# An antibody Fv against the sulfur carrier protein ThiS

The target, bacterial sulfur carrier protein ThiS, has the sequence: MTIKVNGKDILIEKAVTVKELLEIQKVEMPDYVTVQINDEILDKGDFETLTVKEGDVVEFLYFMGGGAL

The starting binder, an antibody Fv, has the sequence: VH: QVQLVQSGAEVKKPGSSVKVSCKTSGGTHKIYSDNWVRQAPGQGPEWMGRVWPLLEITNYAQKFQGRITITADKSTSTAYMELSSLTSEDTAIYYCARIEFQRDGTKKRYWGQGTLVTVSS VL: QSVLTQPPSASGTPGQRVTISCSGSSSNIGSEEVNWYQHLPGTAPKLLMSSNDNRASGVPARFSGSKSGTSASLAISGLRSEDEADYYCASADSITDSTVFGGGTKLTVL

Here is the predicted structure of the unmutated complex.
Amino acid sequence: MTIKVNGKDILIEKAVTVKELLEIQKVEMPDYVTVQINDEILDKGDFETLTVKEGDVVEFLYFMGGGAL
Amino acid sequence: QVQLVQSGAEVKKPGSSVKVSCKTSGGTHKIYSDNWVRQAPGQGPEWMGRVWPLLEITNYAQKFQGRITITADKSTSTAYMELSSLTSEDTAIYYCARIEFQRDGTKKRYWGQGTLVTVSS
Amino acid sequence: QSVLTQPPSASGTPGQRVTISCSGSSSNIGSEEVNWYQHLPGTAPKLLMSSNDNRASGVPARFSGSKSGTSASLAISGLRSEDEADYYCASADSITDSTVFGGGTKLTVL
Repeated sequence: MTIKVNGKDILIEKAVTVKELLEIQKVEMPDYVTVQINDEILDKGDFETLTVKEGDVVEFLYFMGGGAL
Repeated sequence: QVQLVQSGAEVKKPGSSVKVSCKTSGGTHKIYSDNWVRQAPGQGPEWMGRVWPLLEITNYAQKFQGRITITADKSTSTAYMELSSLTSEDTAIYYCARIEFQRDGTKKRYWGQGTLVTVSS
Repeated sequence: QSVLTQPPSASGTPGQRVTISCSGSSSNIGSEEVNWYQHLPGTAPKLLMSSNDNRASGVPARFSGSKSGTSASLAISGLRSEDEADYYCASADSITDSTVFGGGTKLTVL
């Protein structure tokens, strides 16, 4: 199946969870990543159960520095 | 319209703990941090720490490490700050403040009304 | 003892221009954005400026901000009696991963 990750097409052989996708993509600082699938922000509790589907658009986002008040 | 409403004023004895709540209404964003700031009489504001409810991450100012706990309850849209081992130097107005991270990269900031905590013996 | 340094007071007469300085370091103002707050005792702080020079919604155009190197400045032109308040600068700090504040400037309108 083909999914899009941060704008790049990625071929994966079988359905994977979001947690597995983070491992395959070797995402840096995985505890700090925000995952968006098809424009929806995913809750962290769903990483172990939600599987990616054919044609999913996945974005890995970081909100660096936390911003100032 | 986003509003932050804090729990009422507290009077505490030295050595005790205080837990201040901050309930947010009207918020629709998932990407935000809830921050705690205090201001003691005659002093400037002092950042204490924050929680990222989506990431389940907290960050604390080193000065408060070991005696501050910041938590969030997403189901009630309420953040909490607990400060233990109180001394008279902890007498201050405590504020919660939210930074919402907008899709366009801008940030919106909202402040609670403040909670006076008085520590006296 | 505030991380950012502000003059403790400032004053002006109605119609004049006043500036309030804010001095920091390379880990905060030098590399991060500066925000400004107006604070009246007994109320929540009110955001005036974000991102160095961006006025918050509803803030009159006579408020302006700037930043150079490790210093920032808030300017108030056409000073009015209702501008009498405390003013604080704020910035992120990349070393401590926090918000740092100035000690505040009490503005008096004579």

Heavy-chain residues carry the prefix H:, light-chain residues carry L:, and target residues have no prefix. Numbering is sequential along each chain and follows no antibody scheme. All structures and binding effects described here are computed, not measured.

The site has two parts. On the body of ThiS, the heavy-chain loops meet Tyr32, Ile41 and Phe63 with hydrophobic side chains, while H:Lys30 forms a salt bridge with Asp43. Beyond Phe63, a glycine-rich tail ends in Ala68 and Leu69, between the two variable domains. There H:Ile99, H:Trp111, L:Tyr37 and L:Phe101 help surround Leu69, while H:Arg109, L:Asn35 and L:Thr99 hydrogen-bond to the tail's backbone. Each trial is compared with its parent, the best design up to that point.

## CDR-H2 and CDR-L3

In trial 1, H:Leu54 to Val together with L:Ser91 to Thr appears to impair predicted binding. In the parent, H:Leu54 of CDR-H2 rests against Ile41, and L:Ser91 of CDR-L3 grazes Ala68. The variant cannot be placed reliably on the target, so its contacts are unknown. Valine may fall short of Ile41, or threonine's extra methyl may crowd the tail, but the two effects cannot be separated. Neither mutation is kept.

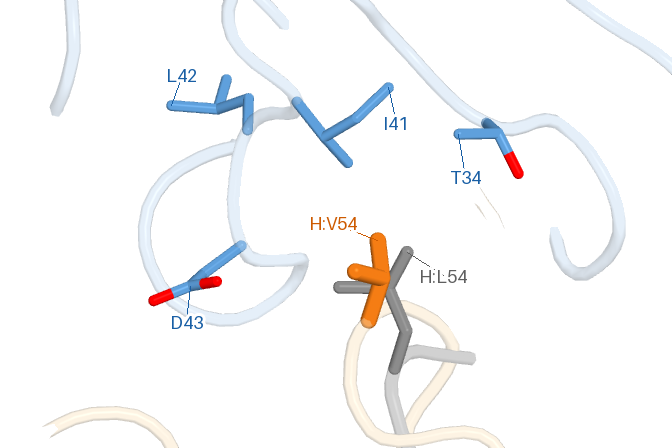
H:Leu54 to Val, with the old side chain in gray, the new one in orange, and target residues Thr34, Ile41, Leu42 and Asp43 in blue. Throughout, dashed lines are the polar contacts of just the one model drawn; the text counts only contacts that most of the models share.

For binding to the target, H:Trp52 to Phe in trial 2 is predicted to be inconsequential. This CDR-H2 tryptophan lies against Phe63 and Gly66, whereas the smaller ring reaches only Gly66. H:Arg103 also loses its hydrogen bond to the Asp39 backbone, and L:Ala92 its contact with Ala68. These interactions seem to add little on balance. The starting design remains the parent.

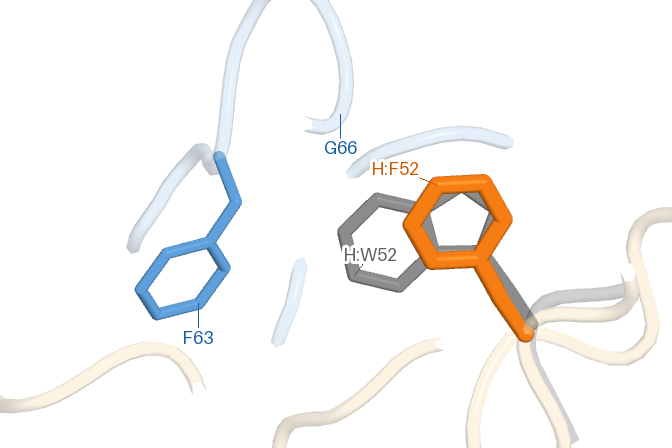
H:Trp52 to Phe beside target residues Phe63 and Gly66.

Where H:Trp52 to Phe, L:Asn54 to Thr and L:Thr99 to Tyr are made together, in trial 3, computed affinity climbs. In CDR-L3, L:Tyr99 gives up threonine's hydrogen bond to the Leu69 backbone but lies against Ala68 as well as Leu69. Neither H:Phe52 nor L:Thr54, in CDR-L2, touches the target consistently. Along the tail, H:Lys107 trades contact with Gly67 for a hydrogen bond to the Gly66 backbone, L:Glu33 meets Gly67, and L:Asn35 settles against Ala68. Meanwhile H:Ala97 leaves Leu69 and H:Phe101 leaves Gly66.

Since H:Phe52 alone is neutral, the broad tyrosine ring covering the tail is a plausible source of the gain, although the trial does not isolate it. All three mutations are carried forward.

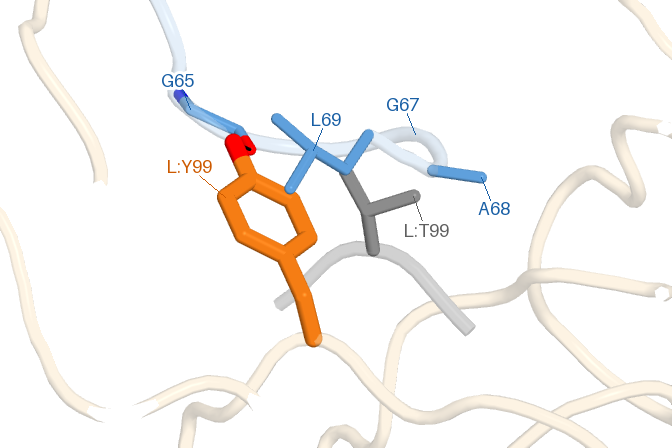
L:Thr99 to Tyr with target residues Gly65, Gly67, Ala68 and Leu69.

## Around Phe63 and the glycine stretch

In trial 4, the binder bearing H:Ile31 to Phe and H:Lys107 to Tyr is predicted to stick to the target far worse than the parent. H:Ile31 of CDR-H1 originally spans Ile41 and Phe63, and H:Lys107 of CDR-H3 bonds to the Gly66 backbone. No dependable model of the new complex emerges. A phenyl ring may be too bulky for the first site, and tyrosine may not reproduce the bond made by a flexible lysine. Both mutations are dropped.

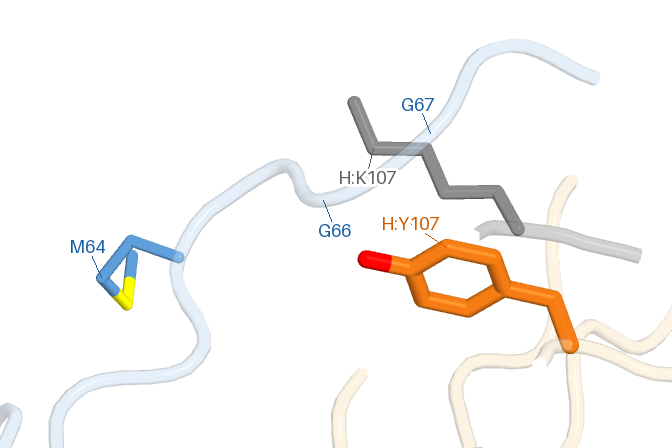
H:Lys107 to Tyr with target residues Met64, Gly66 and Gly67.

L:Glu33 to Ser, in trial 5, appears to have no effect on modelled binding. The CDR-L1 glutamate lies along Gly67, while the shorter serine only brushes Gly67 and Ala68. Glycine offers no charged partner and little surface, which may be why the contact is dispensable. The parent keeps its glutamate.

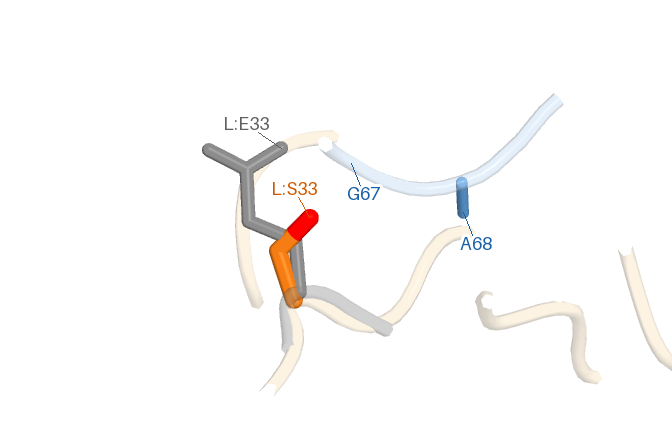
L:Glu33 to Ser near target residues Gly67 and Ala68.

## The surface around Tyr32 and Lys44

Trial 6 combines H:Leu55 to Phe, H:Arg103 to Leu and H:Arg109 to Lys, and for predicted binding the set is harmful. In CDR-H2, H:Phe55 retains leucine's contact with Tyr32 and its backbone hydrogen bond to Lys44, and also reaches Thr34. In CDR-H3, H:Leu103 meets Phe63, where arginine only skimmed Gln36 and Asp39. H:Lys109 still touches Leu69 but lacks arginine's hydrogen bond to the Ala68 backbone. That loss may outweigh the added hydrophobic contact, though any of the three mutations could be responsible. None is retained.

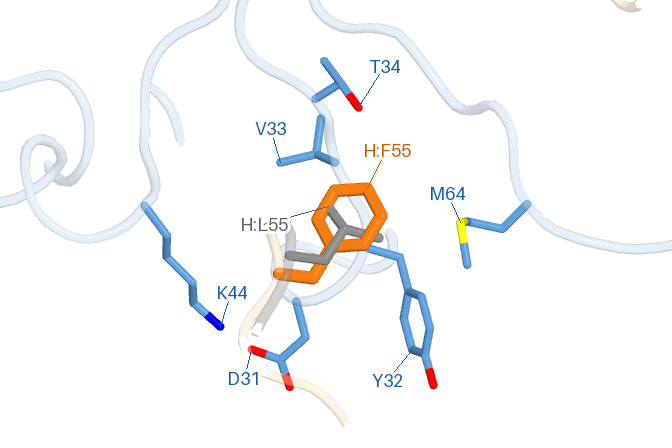
H:Leu55 to Phe among target residues including Tyr32, Thr34 and Lys44.

With H:Leu54 to Thr and H:Glu56 to Gln, in trial 7, expected affinity slips. H:Thr54 loses leucine's contact with Ile41 and makes a main-chain hydrogen bond with Lys44, as H:Leu55 loses its own. H:Gln56 lies more fully against Lys44 than glutamate does, H:Ile31 and H:Leu55 reach Thr34, and the Asp43 salt bridge passes from H:Lys30 to H:Lys74. The new contacts probably fail to repay the loss of hydrophobic cover on Ile41, or of a negative charge near Lys44. The parent stands.

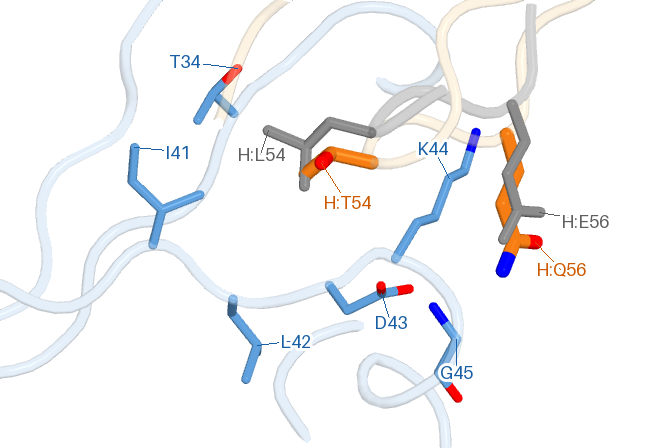
H:Leu54 to Thr and H:Glu56 to Gln, with target residues including Ile41, Asp43 and Lys44.

The binder of trial 8, bearing H:Glu56 to Tyr, L:Ser91 to Tyr and L:Tyr99 to Val, is computed to hold the target less well than the parent. H:Tyr56 turns a marginal approach to Lys44 into contact with Lys44 and Gly45 and a hydrogen bond to Asp43. H:Leu54 meets Asp43 and takes over the Lys44 bond from H:Leu55, and the salt bridge again moves to H:Lys74.

At the tail, L:Tyr91 loses serine's faint contact with Ala68, L:Val99 merely grazes Gly67, and H:Lys107 releases Gly66. Uncovering Ala68 and Leu69 plausibly costs more than CDR-H2 gains, and the set is discarded.

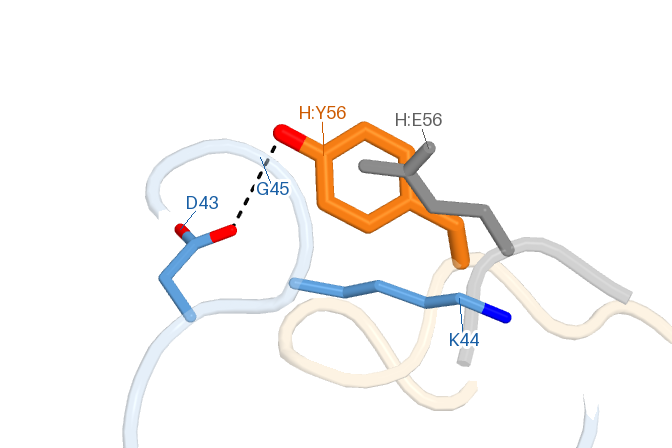
H:Glu56 to Tyr beside target residues Asp43, Lys44 and Gly45.

## From Phe63 to Leu69

In trial 9, the combination of H:Phe101 to Leu, L:Thr54 to Tyr and L:Tyr99 to Thr appears to impair predicted binding severely. H:Leu101 of CDR-H3 still meets Phe63, and L:Tyr54, like the threonine before it, has no lasting target contact. L:Thr99 touches Ala68 and Leu69 and recovers its bond to the Leu69 backbone. Several neighboring tail contacts revert to their starting arrangement, and H:Lys30 loses its salt bridge. Removing aromatic rings from Phe63 and the tail may matter, but the contacts do not explain so large a fall. The parent is unchanged.

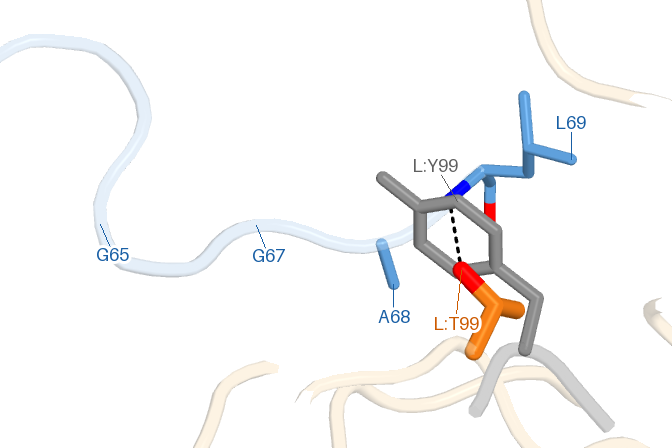
L:Tyr99 to Thr with target residues Gly65, Gly67, Ala68 and Leu69.

For modelled binding, H:Ser33 to Thr in trial 10 is beneficial. The CDR-H1 serine makes no persistent contact, and threonine only just reaches Met64. Around it, H:Arg50 comes against Met64, while H:Leu54 meets Asp43 and replaces H:Leu55 as the backbone partner of Lys44. The added methyl may help seat the methionine and the adjacent CDR-H2, which would make the benefit largely indirect. This variant becomes the parent.

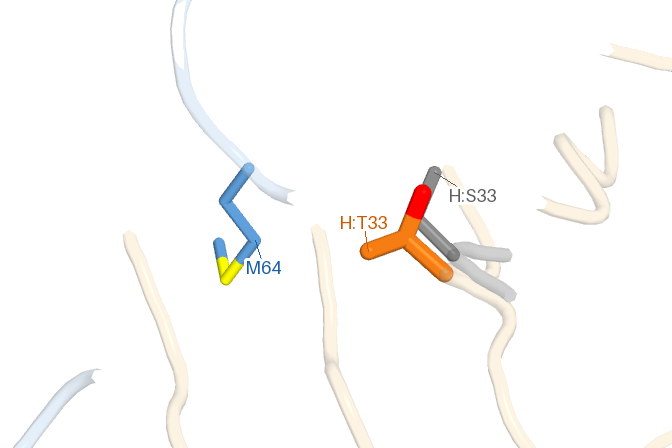
H:Ser33 to Thr near target residue Met64.

Where H:Leu55 to Ile and H:Ile99 to Asp are made, in trial 11, predicted affinity drops steeply. H:Ile55 keeps Tyr32, loses Val33 and bonds through its backbone to Lys44, while the contacts just gained by H:Arg50 and H:Leu54 disappear. In CDR-H3, H:Asp99 scarcely reaches Leu69, against which isoleucine sits closely. A carboxylate is costly to strip of water and gains little beside leucine, so it is the likelier cause, although it is not tested alone. Neither mutation is kept.

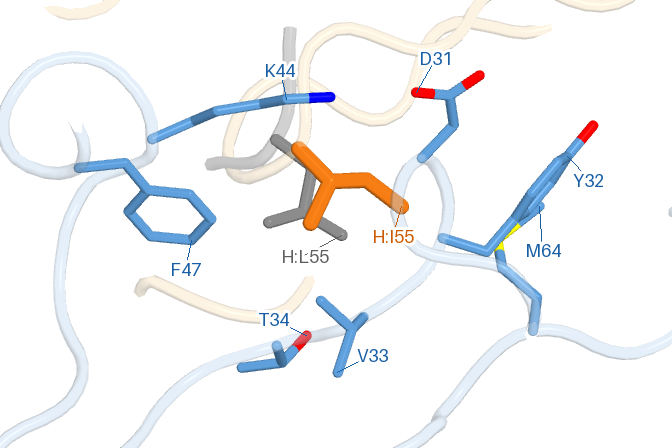
H:Leu55 to Ile among target residues including Tyr32, Val33 and Lys44.

In trial 12, the binder bearing L:Tyr99 to Pro is expected to stick to the target less well than the parent. Proline touches Leu69 but not Ala68. L:Ala92 and L:Asp97 pick up Gly67 and H:Leu55 bonds to Lys44, but H:Arg50 and H:Phe52 lose Met64, and H:Leu54 loses Asp43. This single mutation supports a role for the tyrosine ring, though proline may also distort the loop. Tyrosine stays.

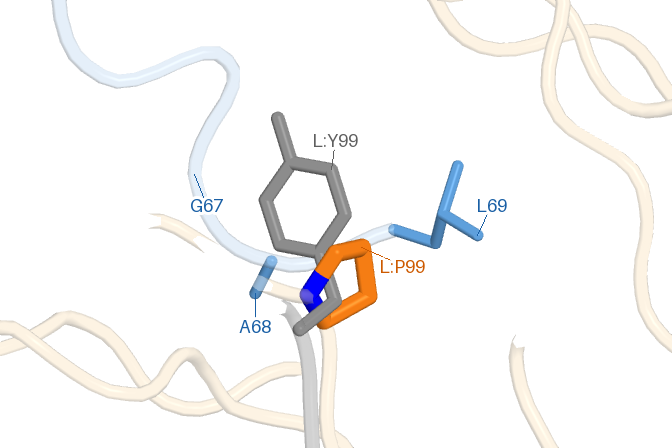
L:Tyr99 to Pro with target residues Gly67, Ala68 and Leu69.

L:Asn35 to Thr, in trial 13, appears to leave computed binding unchanged. Threonine at this CDR-L1 position preserves the contact with Ala68 and the hydrogen bond to the Leu69 backbone, but not the bond to Ala68. H:Trp111 parts from Leu69, while L:Glu32 gains a bond to the Gly67 backbone, which may compensate. The mutation is not carried forward.

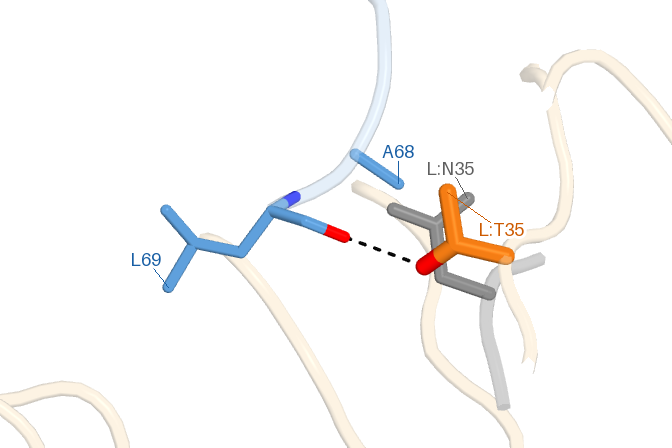
L:Asn35 to Thr beside target residues Ala68 and Leu69.

## The heavy-chain loops over Ile41 and Tyr32

Trial 14 makes H:Ile31 to Val, H:Leu55 to Asp and H:Gln102 to Glu, which together are very harmful to predicted binding. In the parent, H:Ile31 contacts Ile41 and Phe63, H:Leu55 covers Tyr32 and Val33, and H:Gln102 of CDR-H3 has no regular partner on the target. The variant's position is too uncertain for contacts to be read. Aspartate would be a poor match for the nonpolar surface that leucine covers, but this is an inference from chemistry alone. The set is rejected.

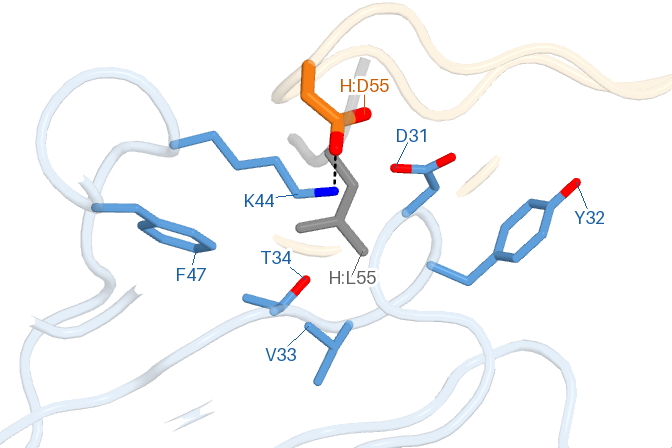
H:Leu55 to Asp with target residues including Asp31, Tyr32 and Val33.

Where H:Ile31 to Val is made alone, in trial 15, modelled affinity is preserved. Valine, one carbon smaller and likewise β-branched, still contacts Ile41 and Phe63. The preceding loss therefore more probably stems from one or both acidic residues. The parent retains isoleucine.

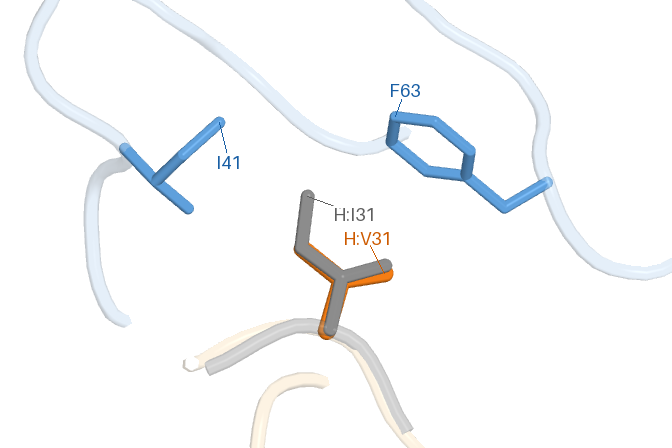
H:Ile31 to Val beside target residues Ile41 and Phe63.

In trial 16, the binder bearing H:His29 to Ser and H:Arg103 to Ile is predicted to stick to the target better than the parent. Neither histidine nor serine at the CDR-H1 position engages the target steadily. H:Ile103 exchanges arginine's glancing contact with Gln36 and Asp39 for a place against Ile41, alongside H:Ile31 and H:Leu54. Extending this hydrophobic cluster is the most visible explanation, though an indirect effect of H:Ser29 is possible. The leucine tried here in trial 6, with different accompanying mutations, meets Phe63 instead. Both new mutations are kept.

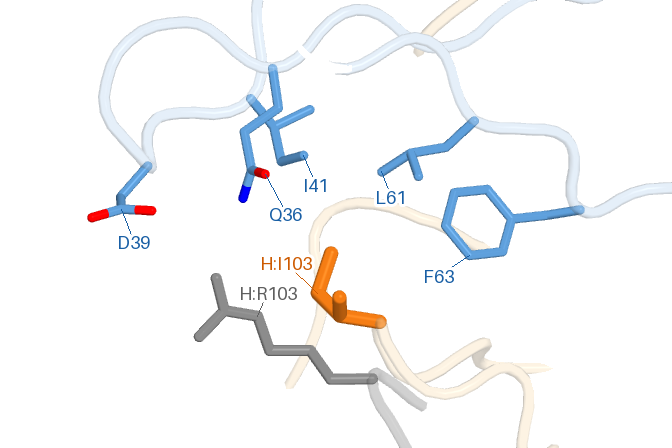
H:Arg103 to Ile with target residues Gln36, Asp39, Ile41, Leu61 and Phe63.

## The interface as a whole

The design from trial 16 is the best overall. Its interface is modelled with confidence, and it is predicted to bind far better than the starting Fv. It carries H:His29 to Ser, H:Ser33 to Thr, H:Trp52 to Phe, H:Arg103 to Ile, L:Asn54 to Thr and L:Thr99 to Tyr.

Its sequence is: VH: QVQLVQSGAEVKKPGSSVKVSCKTSGGTSKIYTDNWVRQAPGQGPEWMGRVFPLLEITNYAQKFQGRITITADKSTSTAYMELSSLTSEDTAIYYCARIEFQIDGTKKRYWGQGTLVTVSS VL: QSVLTQPPSASGTPGQRVTISCSGSSSNIGSEEVNWYQHLPGTAPKLLMSSNDTRASGVPARFSGSKSGTSASLAISGLRSEDEADYYCASADSITDSYVFGGGTKLTVL

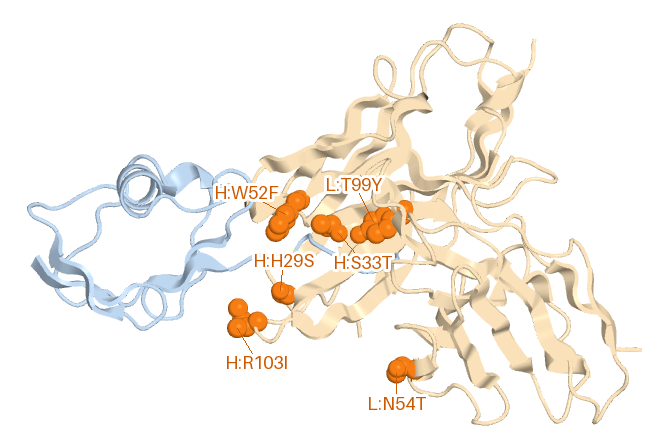
The final complex, with ThiS in pale blue, the binder in pale orange, and side chains that differ from the start as orange spheres.

At the tail of ThiS, the predictions favor a hydrophobic pocket with hydrogen-bonding partners for the backbone. H:Ile99, H:Trp111, L:Tyr37 and L:Phe101 enclose Leu69, tyrosine at L:99 covers Ala68 and Leu69, and H:Arg109 and L:Asn35 hold the main chain. Serine at L:33 and threonine at L:35 are tolerated. Near Met64, which H:Arg50, H:Phe52 and H:Ile57 contact, threonine is preferred to serine at H:33.

On the body of the target, the predictions favor aliphatic side chains at H:31, H:54 and H:103 around Ile41, leucine at H:55 over Tyr32 and Val33, and retention of H:Phe101 against Phe63 and H:Lys30 against Asp43. Most of these preferences rest on combined mutations and are correspondingly tentative. With the same caution, the predictions argue against acidic residues at H:55 or H:99, aromatic rings placed together at H:31 and H:107, a shorter side chain at H:54, and gaining contacts elsewhere at the expense of those on Ala68 and Leu69.